The target is the ribonuclease P protein component from Bacillota: MSKLITIKSNREFQNVYRKGKYAVSKSLTVYMLPNNLDFNRIGITASKNYGKSVKRNRIRRLIRESYRAIHENLKTGYDFVIVARKRNENDEPNFHKTYRELRYLFKTLDVLDRK

The starting binder is a nanobody, numbered sequentially along its chain: QLQLQESGPGLVKPSETLSLTCTVSGGSVTAEDYFWSWIRQPPGKGLEWIGHIFLGEFTYYNPSLKNRVTISVDTSKNQFSLKLSSVTAADTAVYYCARSRRPLDFGGSRGQGTLVTVSS

Structure prediction before any mutation:
Amino acid sequence: MSKLITIKSNREFQNVYRKGKYAVSKSLTVYMLPNNLDFNRIGITASKNYGKSVKRNRIRRLIRESYRAIHENLKTGYDFVIVARKRNENDEPNFHKTYRELRYLFKTLDVLDRK
Amino acid sequence: QLQLQESGPGLVKPSETLSLTCTVSGGSVTAEDYFWSWIRQPPGKGLEWIGHIFLGEFTYYNPSLKNRVTISVDTSKNQFSLKLSSVTAADTAVYYCARSRRPLDFGGSRGQGTLVTVSS
């Protein structure tokens, strides 16, 4: 199975965040920046006010698994930073919600190809 | 084979809500690859994008209109709808529903259009 490649340094991560174009949905933001490689790299984070460690780890895991399900259909040559933002108290994330939201964001950024 | 047909009242009074429905045939309004959009053309002016819905759930609206716009889907009727609240004469336009593969793409499939006049 294909392995997810991560952005290696905080400097590269911050570069995508500062310079990348982006799309925003209800609970996620995706930033993207060309990387001049023949593959994509990913960084996943939760905003400072998202929640405590357990909640932040859970949403990072959901994002990672959603991305794994999508990544074969993405255009190559980009660094992506995916940020989870604060949710409503009664809005619990799950894979289905996270996958659909992430798919919308990649489609909005025009990097999701149709087979 | 895809067909888009706008329907709704052609005359709306100022301060009321403009409500239009797009009936989709030859495709599904929840198809994974498509944005379903409303656009309009005021008399003598260019096209103005109003907003879109994706997968029956994810909406984005023109910031200049966003507090007045609601776009929704009725999957059982294969329709999507526009509500534009608090209309004025400036909202008089030909309104179109559209399908596209890319956001903000006016070059996709578009309905015939329906004139909505805001007048006393």

All structures and binding effects here come from computation rather than experiment.

## Trial 1: Phe58 and Arg102

The binder's phenylalanine 58 changes to tyrosine and arginine 102 to glycine. Phe58 rests against target Arg100, Glu101 and Tyr104, while Arg102 forms a salt bridge with target Asp110. Predicted binding is weaker, so the starting design remains the parent, the best design so far. The variant has no reliable pose, and either change could be responsible.

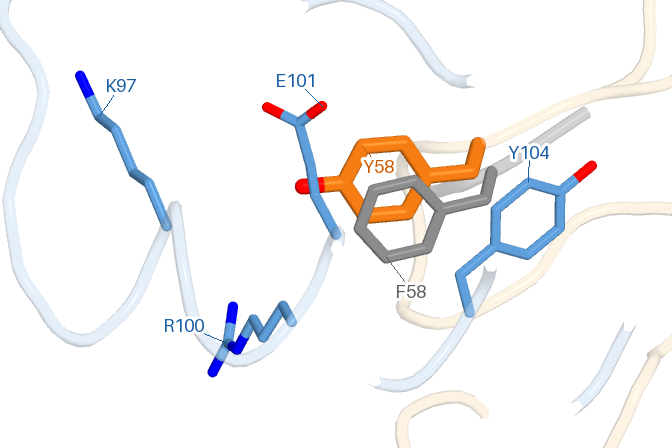
Phenylalanine 58 (gray) to tyrosine (orange), with target Arg100, Glu101 and Tyr104 (blue). Only one of the repeated predictions is pictured each time, with dashes for its possible hydrogen bonds; the description keeps to bonds found in a majority of the models.

## Trial 2: Phe35 and Arg102

Phenylalanine 35, which touches target Tyr104 and Lys107, and arginine 102, the partner of target Asp110, both become tyrosine. The pair is predicted to destabilize the complex. The new contacts are uncertain, though tyrosine cannot replace arginine's charge.

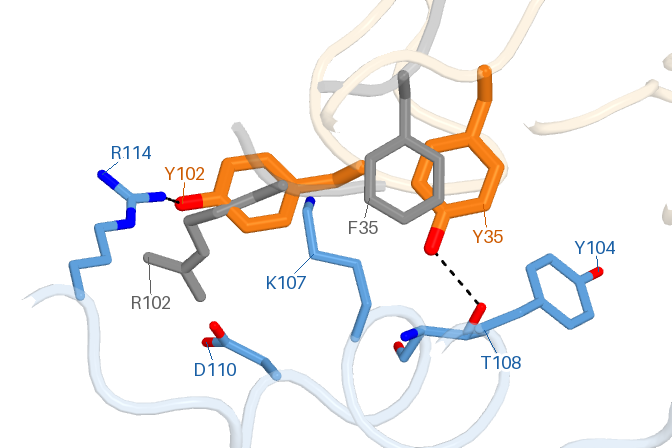
Phenylalanine 35 and arginine 102 to tyrosine, with target Tyr104, Lys107 and Asp110.

## Trial 3: Arg101 and Pro103

Arginine 101, which grazes target Lys107 and Arg114, changes to lysine, and proline 103, lying against target Thr108, to arginine. Predicted affinity rises, and this becomes the parent. Lys101 makes a backbone hydrogen bond with Lys107, and the binder's new Arg103 still meets Thr108. Yet Lys101 sits near the like-charged target Lys115, and binder Asp33 loses its salt bridge to Arg114, so the contacts give no simple explanation.

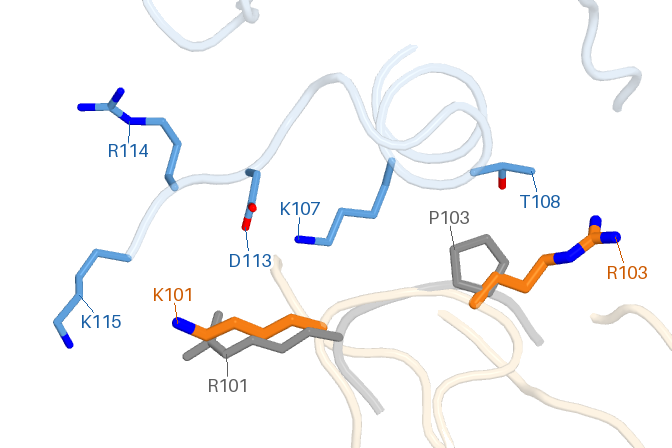
Arginine 101 to lysine and proline 103 to arginine, with target Lys107, Thr108 and Lys115.

## Trial 4: Glu32 and Phe54

Glutamate 32, which lies along target Arg103 and pairs with its charge, becomes aspartate. Phenylalanine 54, against target Tyr104 and Lys107, becomes tyrosine. The variant scores below the parent. Tyr54 keeps both neighbors, but Asp32 retains only the salt bridge, and binder Asp33 loses its own bridge to that arginine. A looser hold there may be the cost.

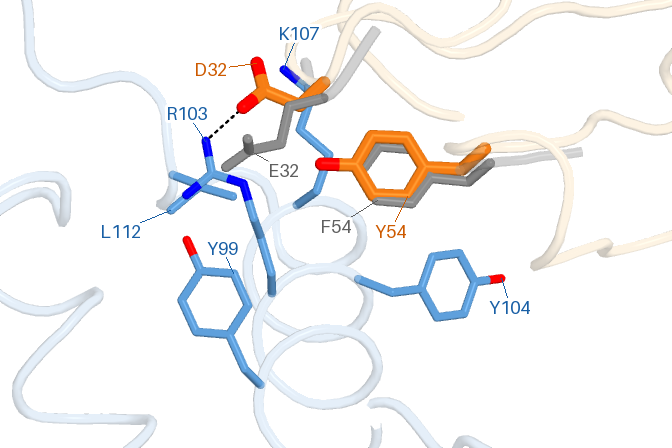
Glutamate 32 to aspartate and phenylalanine 54 to tyrosine, with target Arg103, Tyr104 and Lys107.

## Trial 5: Glu57 and Arg102

Glutamate 57 changes to lysine and arginine 102 to asparagine. The originals form salt bridges with target Arg100 and Asp110, respectively. Predicted binding is much weaker, with no dependable pose. Both bridges are presumably gone, and Lys57 may repel Arg100.

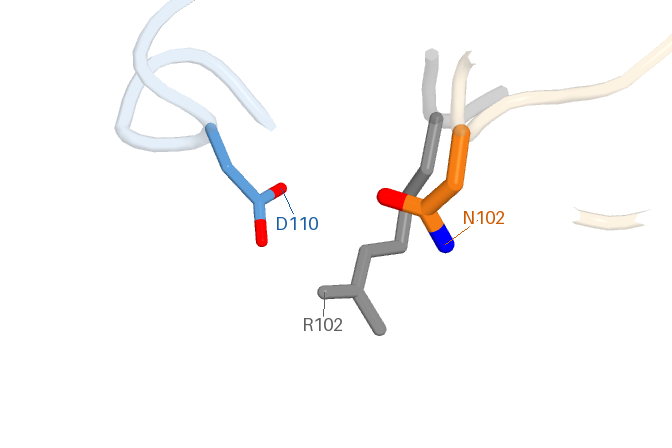
Arginine 102 to asparagine, laid onto the parent's pose near target Asp110.

## Trial 6: Arg103

The binder's arginine 103, touching target Thr108, returns to proline. Predicted affinity falls. Proline still reaches Thr108, but binder Arg102 fits less closely against target Asp110. This isolated change favors arginine at 103, perhaps because it lets the loop position its neighbor better.

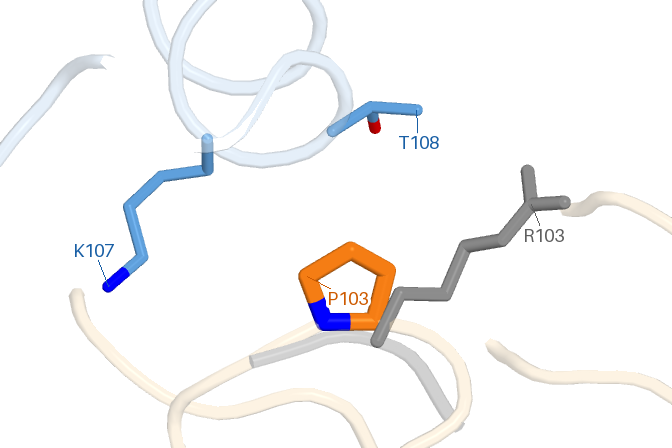
Arginine 103 to proline, with target Lys107 and Thr108.

## Trial 7: Phe54 and Arg102

Phenylalanine 54, beside target Tyr104 and Lys107, becomes leucine, and arginine 102, paired with target Asp110, becomes lysine. Together they are predicted to impair binding severely. The variant cannot be placed with confidence. Since hydrophobicity and charge are preserved, side-chain shape probably matters at one or both sites.

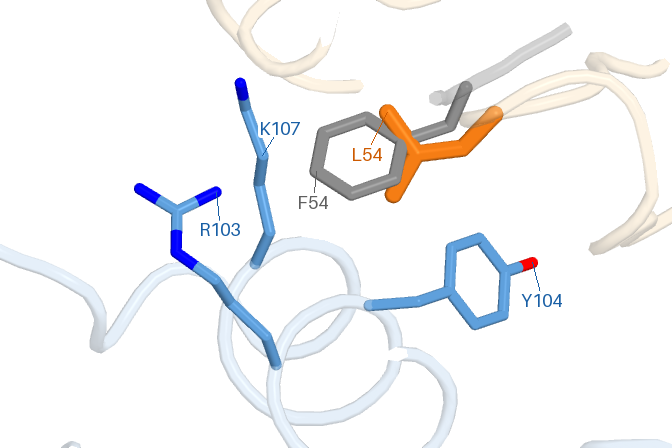
Phenylalanine 54 to leucine, with target Arg103, Tyr104 and Lys107.

## Trial 8: Trp36 and Arg102

Tryptophan 36, which has no consistent target contact, changes to leucine, and arginine 102, bridging to target Asp110, to glycine. The design scores below the parent. Neither new residue engages the target steadily. The lost bridge is a likely cause, though Leu36 could also disturb the nanobody's core.

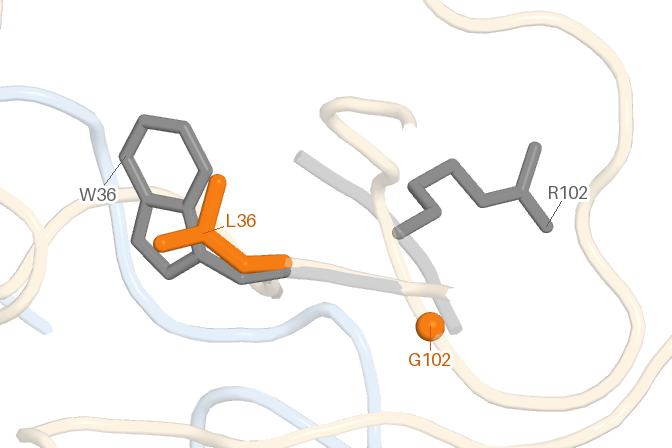
Tryptophan 36 to leucine and arginine 102 to glycine, with the parent laid onto the new pose.

## Trial 9: Asp33

Aspartate 33 becomes serine. The aspartate has a salt bridge to target Arg103 and a backbone hydrogen bond with target Lys107. Predicted affinity falls sharply. No trustworthy pose emerges, but serine is also small and polar, which points to the missing negative charge.

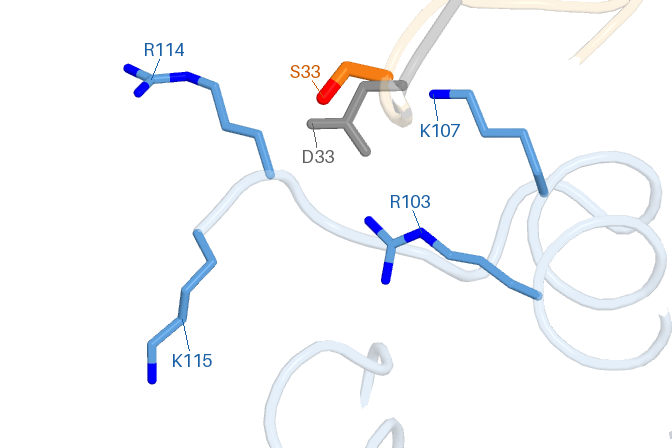
Aspartate 33 to serine, with target Arg103 and Lys107.

## Trial 10: Tyr60 and Lys101

Tyrosine 60, which brushes target Tyr104, changes to alanine. Lysine 101, hydrogen-bonded to target Lys107 and near target Lys115, returns to arginine. Predicted binding is stronger, and both changes carry forward. Ala60 stays marginal, while Arg101 keeps the backbone bond without the close approach to Lys115. Reduced repulsion may help, but the two effects cannot be separated.

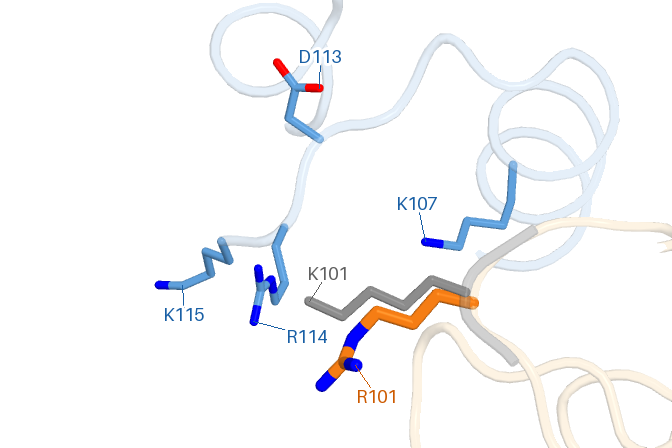
Lysine 101 to arginine, with target Lys107 and Lys115.

## Trial 11: Ala60 and Arg103

The binder's alanine 60 becomes asparagine and its arginine 103 becomes proline. The old residues only skim target Tyr104 and Thr108, respectively. This is predicted to destabilize the complex. Asn60 remains peripheral and Pro103 makes fuller contact with Thr108, so the contacts do not explain the result, although it agrees with trial 6.

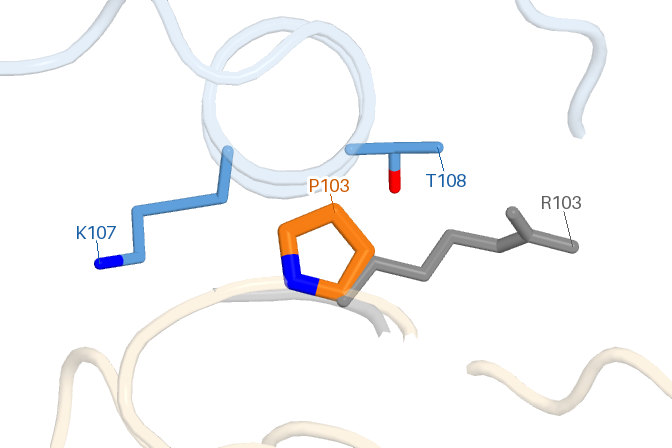
Arginine 103 to proline, with target Lys107 and Thr108.

## Trial 12: Glu32 and Arg101

Glutamate 32, paired with target Arg103, changes to aspartate, and arginine 101, hydrogen-bonded to target Lys107, to lysine. Predicted binding is about the same, and the parent stays. Both interactions survive, Asp32 adds a backbone hydrogen bond with target Arg103, and binder Asp33 shifts its salt bridge to Lys107. These exchanges may roughly cancel.

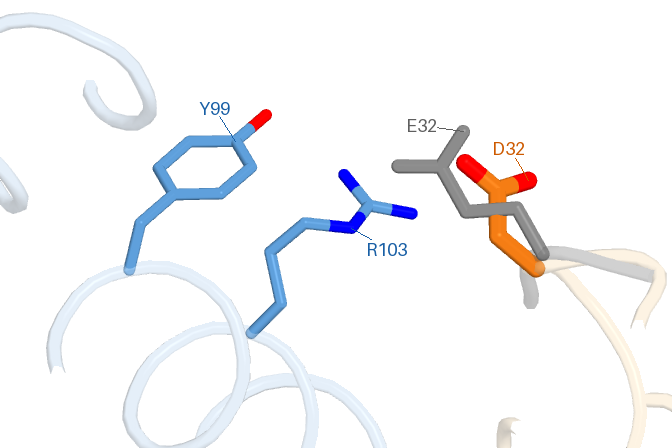
Glutamate 32 to aspartate, with target Tyr99 and Arg103.

## Trial 13: Arg101

Arginine 101, whose contact is the backbone hydrogen bond with target Lys107, becomes tryptophan. The change is predicted to improve binding, giving a new parent. Trp101 keeps that bond and settles against Asp113 and Arg114 in a target loop. Its broad, neutral ring probably adds contact surface while removing a positive charge from basic surroundings.

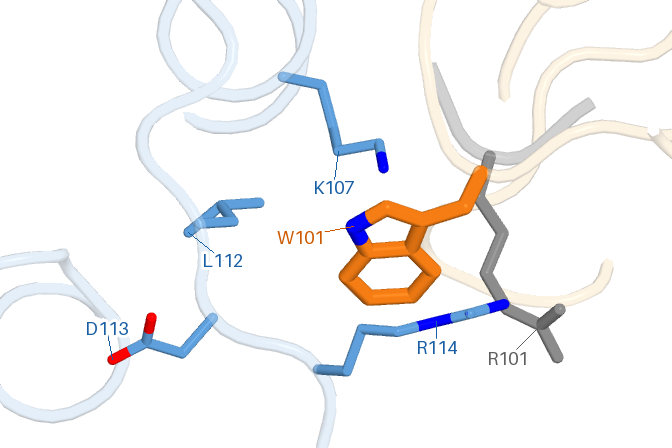
Arginine 101 to tryptophan, with target Lys107, Asp113 and Arg114.

## Trial 14: Glu32 and Asp33

Glutamate 32 changes to glutamine and aspartate 33 to valine. Both acids bridge to target Arg103, while Glu32 also hydrogen-bonds to target Tyr99 and Asp33 touches target Lys107. The variant scores far below the parent, and its pose is unresolved. Losing both charges plausibly leaves the target arginine without a partner.

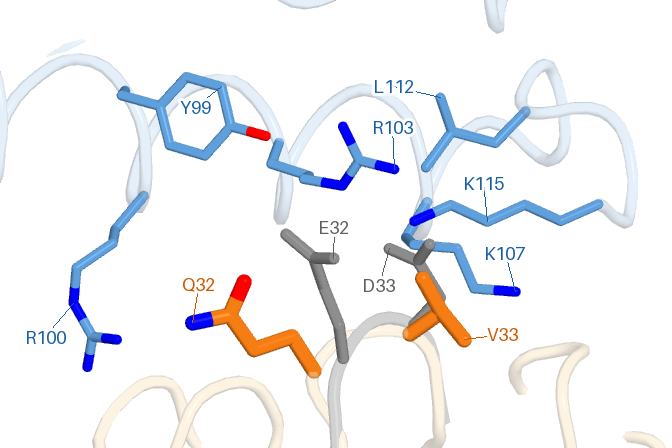
Glutamate 32 to glutamine and aspartate 33 to valine, laid onto the parent's pose near target Tyr99, Arg103 and Lys107.

## Trial 15: Glu32 and Leu55

Glutamate 32, contacting target Tyr99 and Arg103, becomes aspartate. Leucine 55, which leans on target Arg100 and shares a backbone hydrogen bond with it, becomes asparagine. Predicted affinity is essentially unchanged, and the parent is kept. Neither replacement holds a steady contact, and binder Trp101 slips off target Asp113. The contacts do not explain why these losses cost so little.

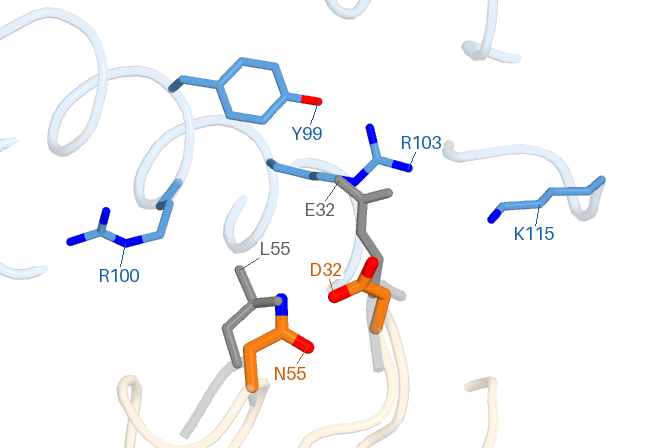
Glutamate 32 to aspartate and leucine 55 to asparagine, with target Tyr99, Arg100 and Arg103.

## Trial 16: Leu55 and Phe58

Leucine 55, against target Arg100, changes to glutamate, and phenylalanine 58, spanning target Arg100, Glu101 and Tyr104, to methionine. Predicted binding is weaker. Glu55 gains a salt bridge to Arg100 and Met58 keeps the same neighbors, but binder Asp33 and Arg102 sit less snugly against the target. The new bridge apparently cannot offset a looser fit.

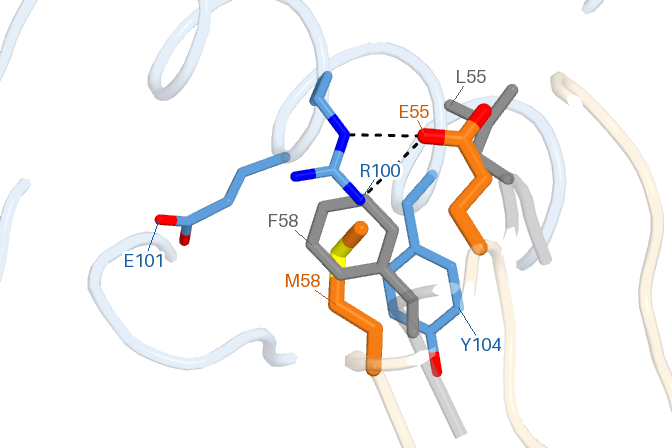
Leucine 55 to glutamate and phenylalanine 58 to methionine, with target Arg100, Glu101 and Tyr104.

## What the predictions favor

The best design comes from trial 13 and scores far above the start. It carries tyrosine 60 to alanine, arginine 101 to tryptophan and proline 103 to arginine: QLQLQESGPGLVKPSETLSLTCTVSGGSVTAEDYFWSWIRQPPGKGLEWIGHIFLGEFTAYNPSLKNRVTISVDTSKNQFSLKLSSVTAADTAVYYCARSWRRLDFGGSRGQGTLVTVSS

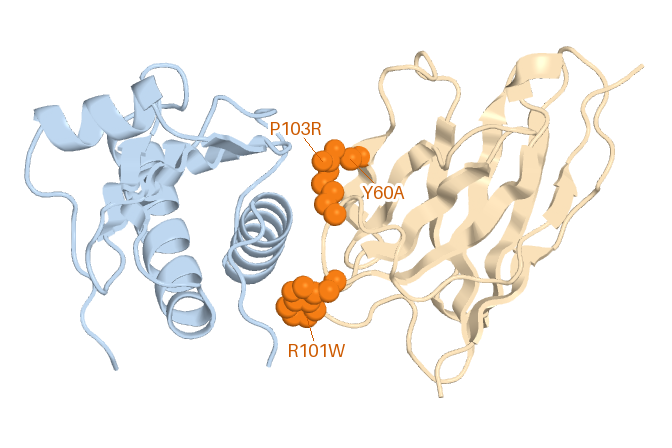
The final complex, with the target pale blue, the binder pale orange and the changed side chains as orange spheres.

The predictions favor acids facing the target's basic helix. The clearest case is binder Asp33 against target Arg103, supported by Glu32, where aspartate is sometimes tolerated. Binder Glu57 pairs with target Arg100, and binder Arg102 supplies the opposite charge for Asp110 in the adjoining loop. The binder's Phe35, Phe54 and Phe58 cover the area around target Tyr104 and Lys107. Tryptophan suits binder position 101, and arginine is preferred to proline at 103.

The changes to avoid are neutralizing Asp33, reversing the charge of Glu57, and replacing Arg102 or those phenylalanines. Of these, only Asp33 is tested alone, so the other warnings rest on paired changes that lower predicted affinity.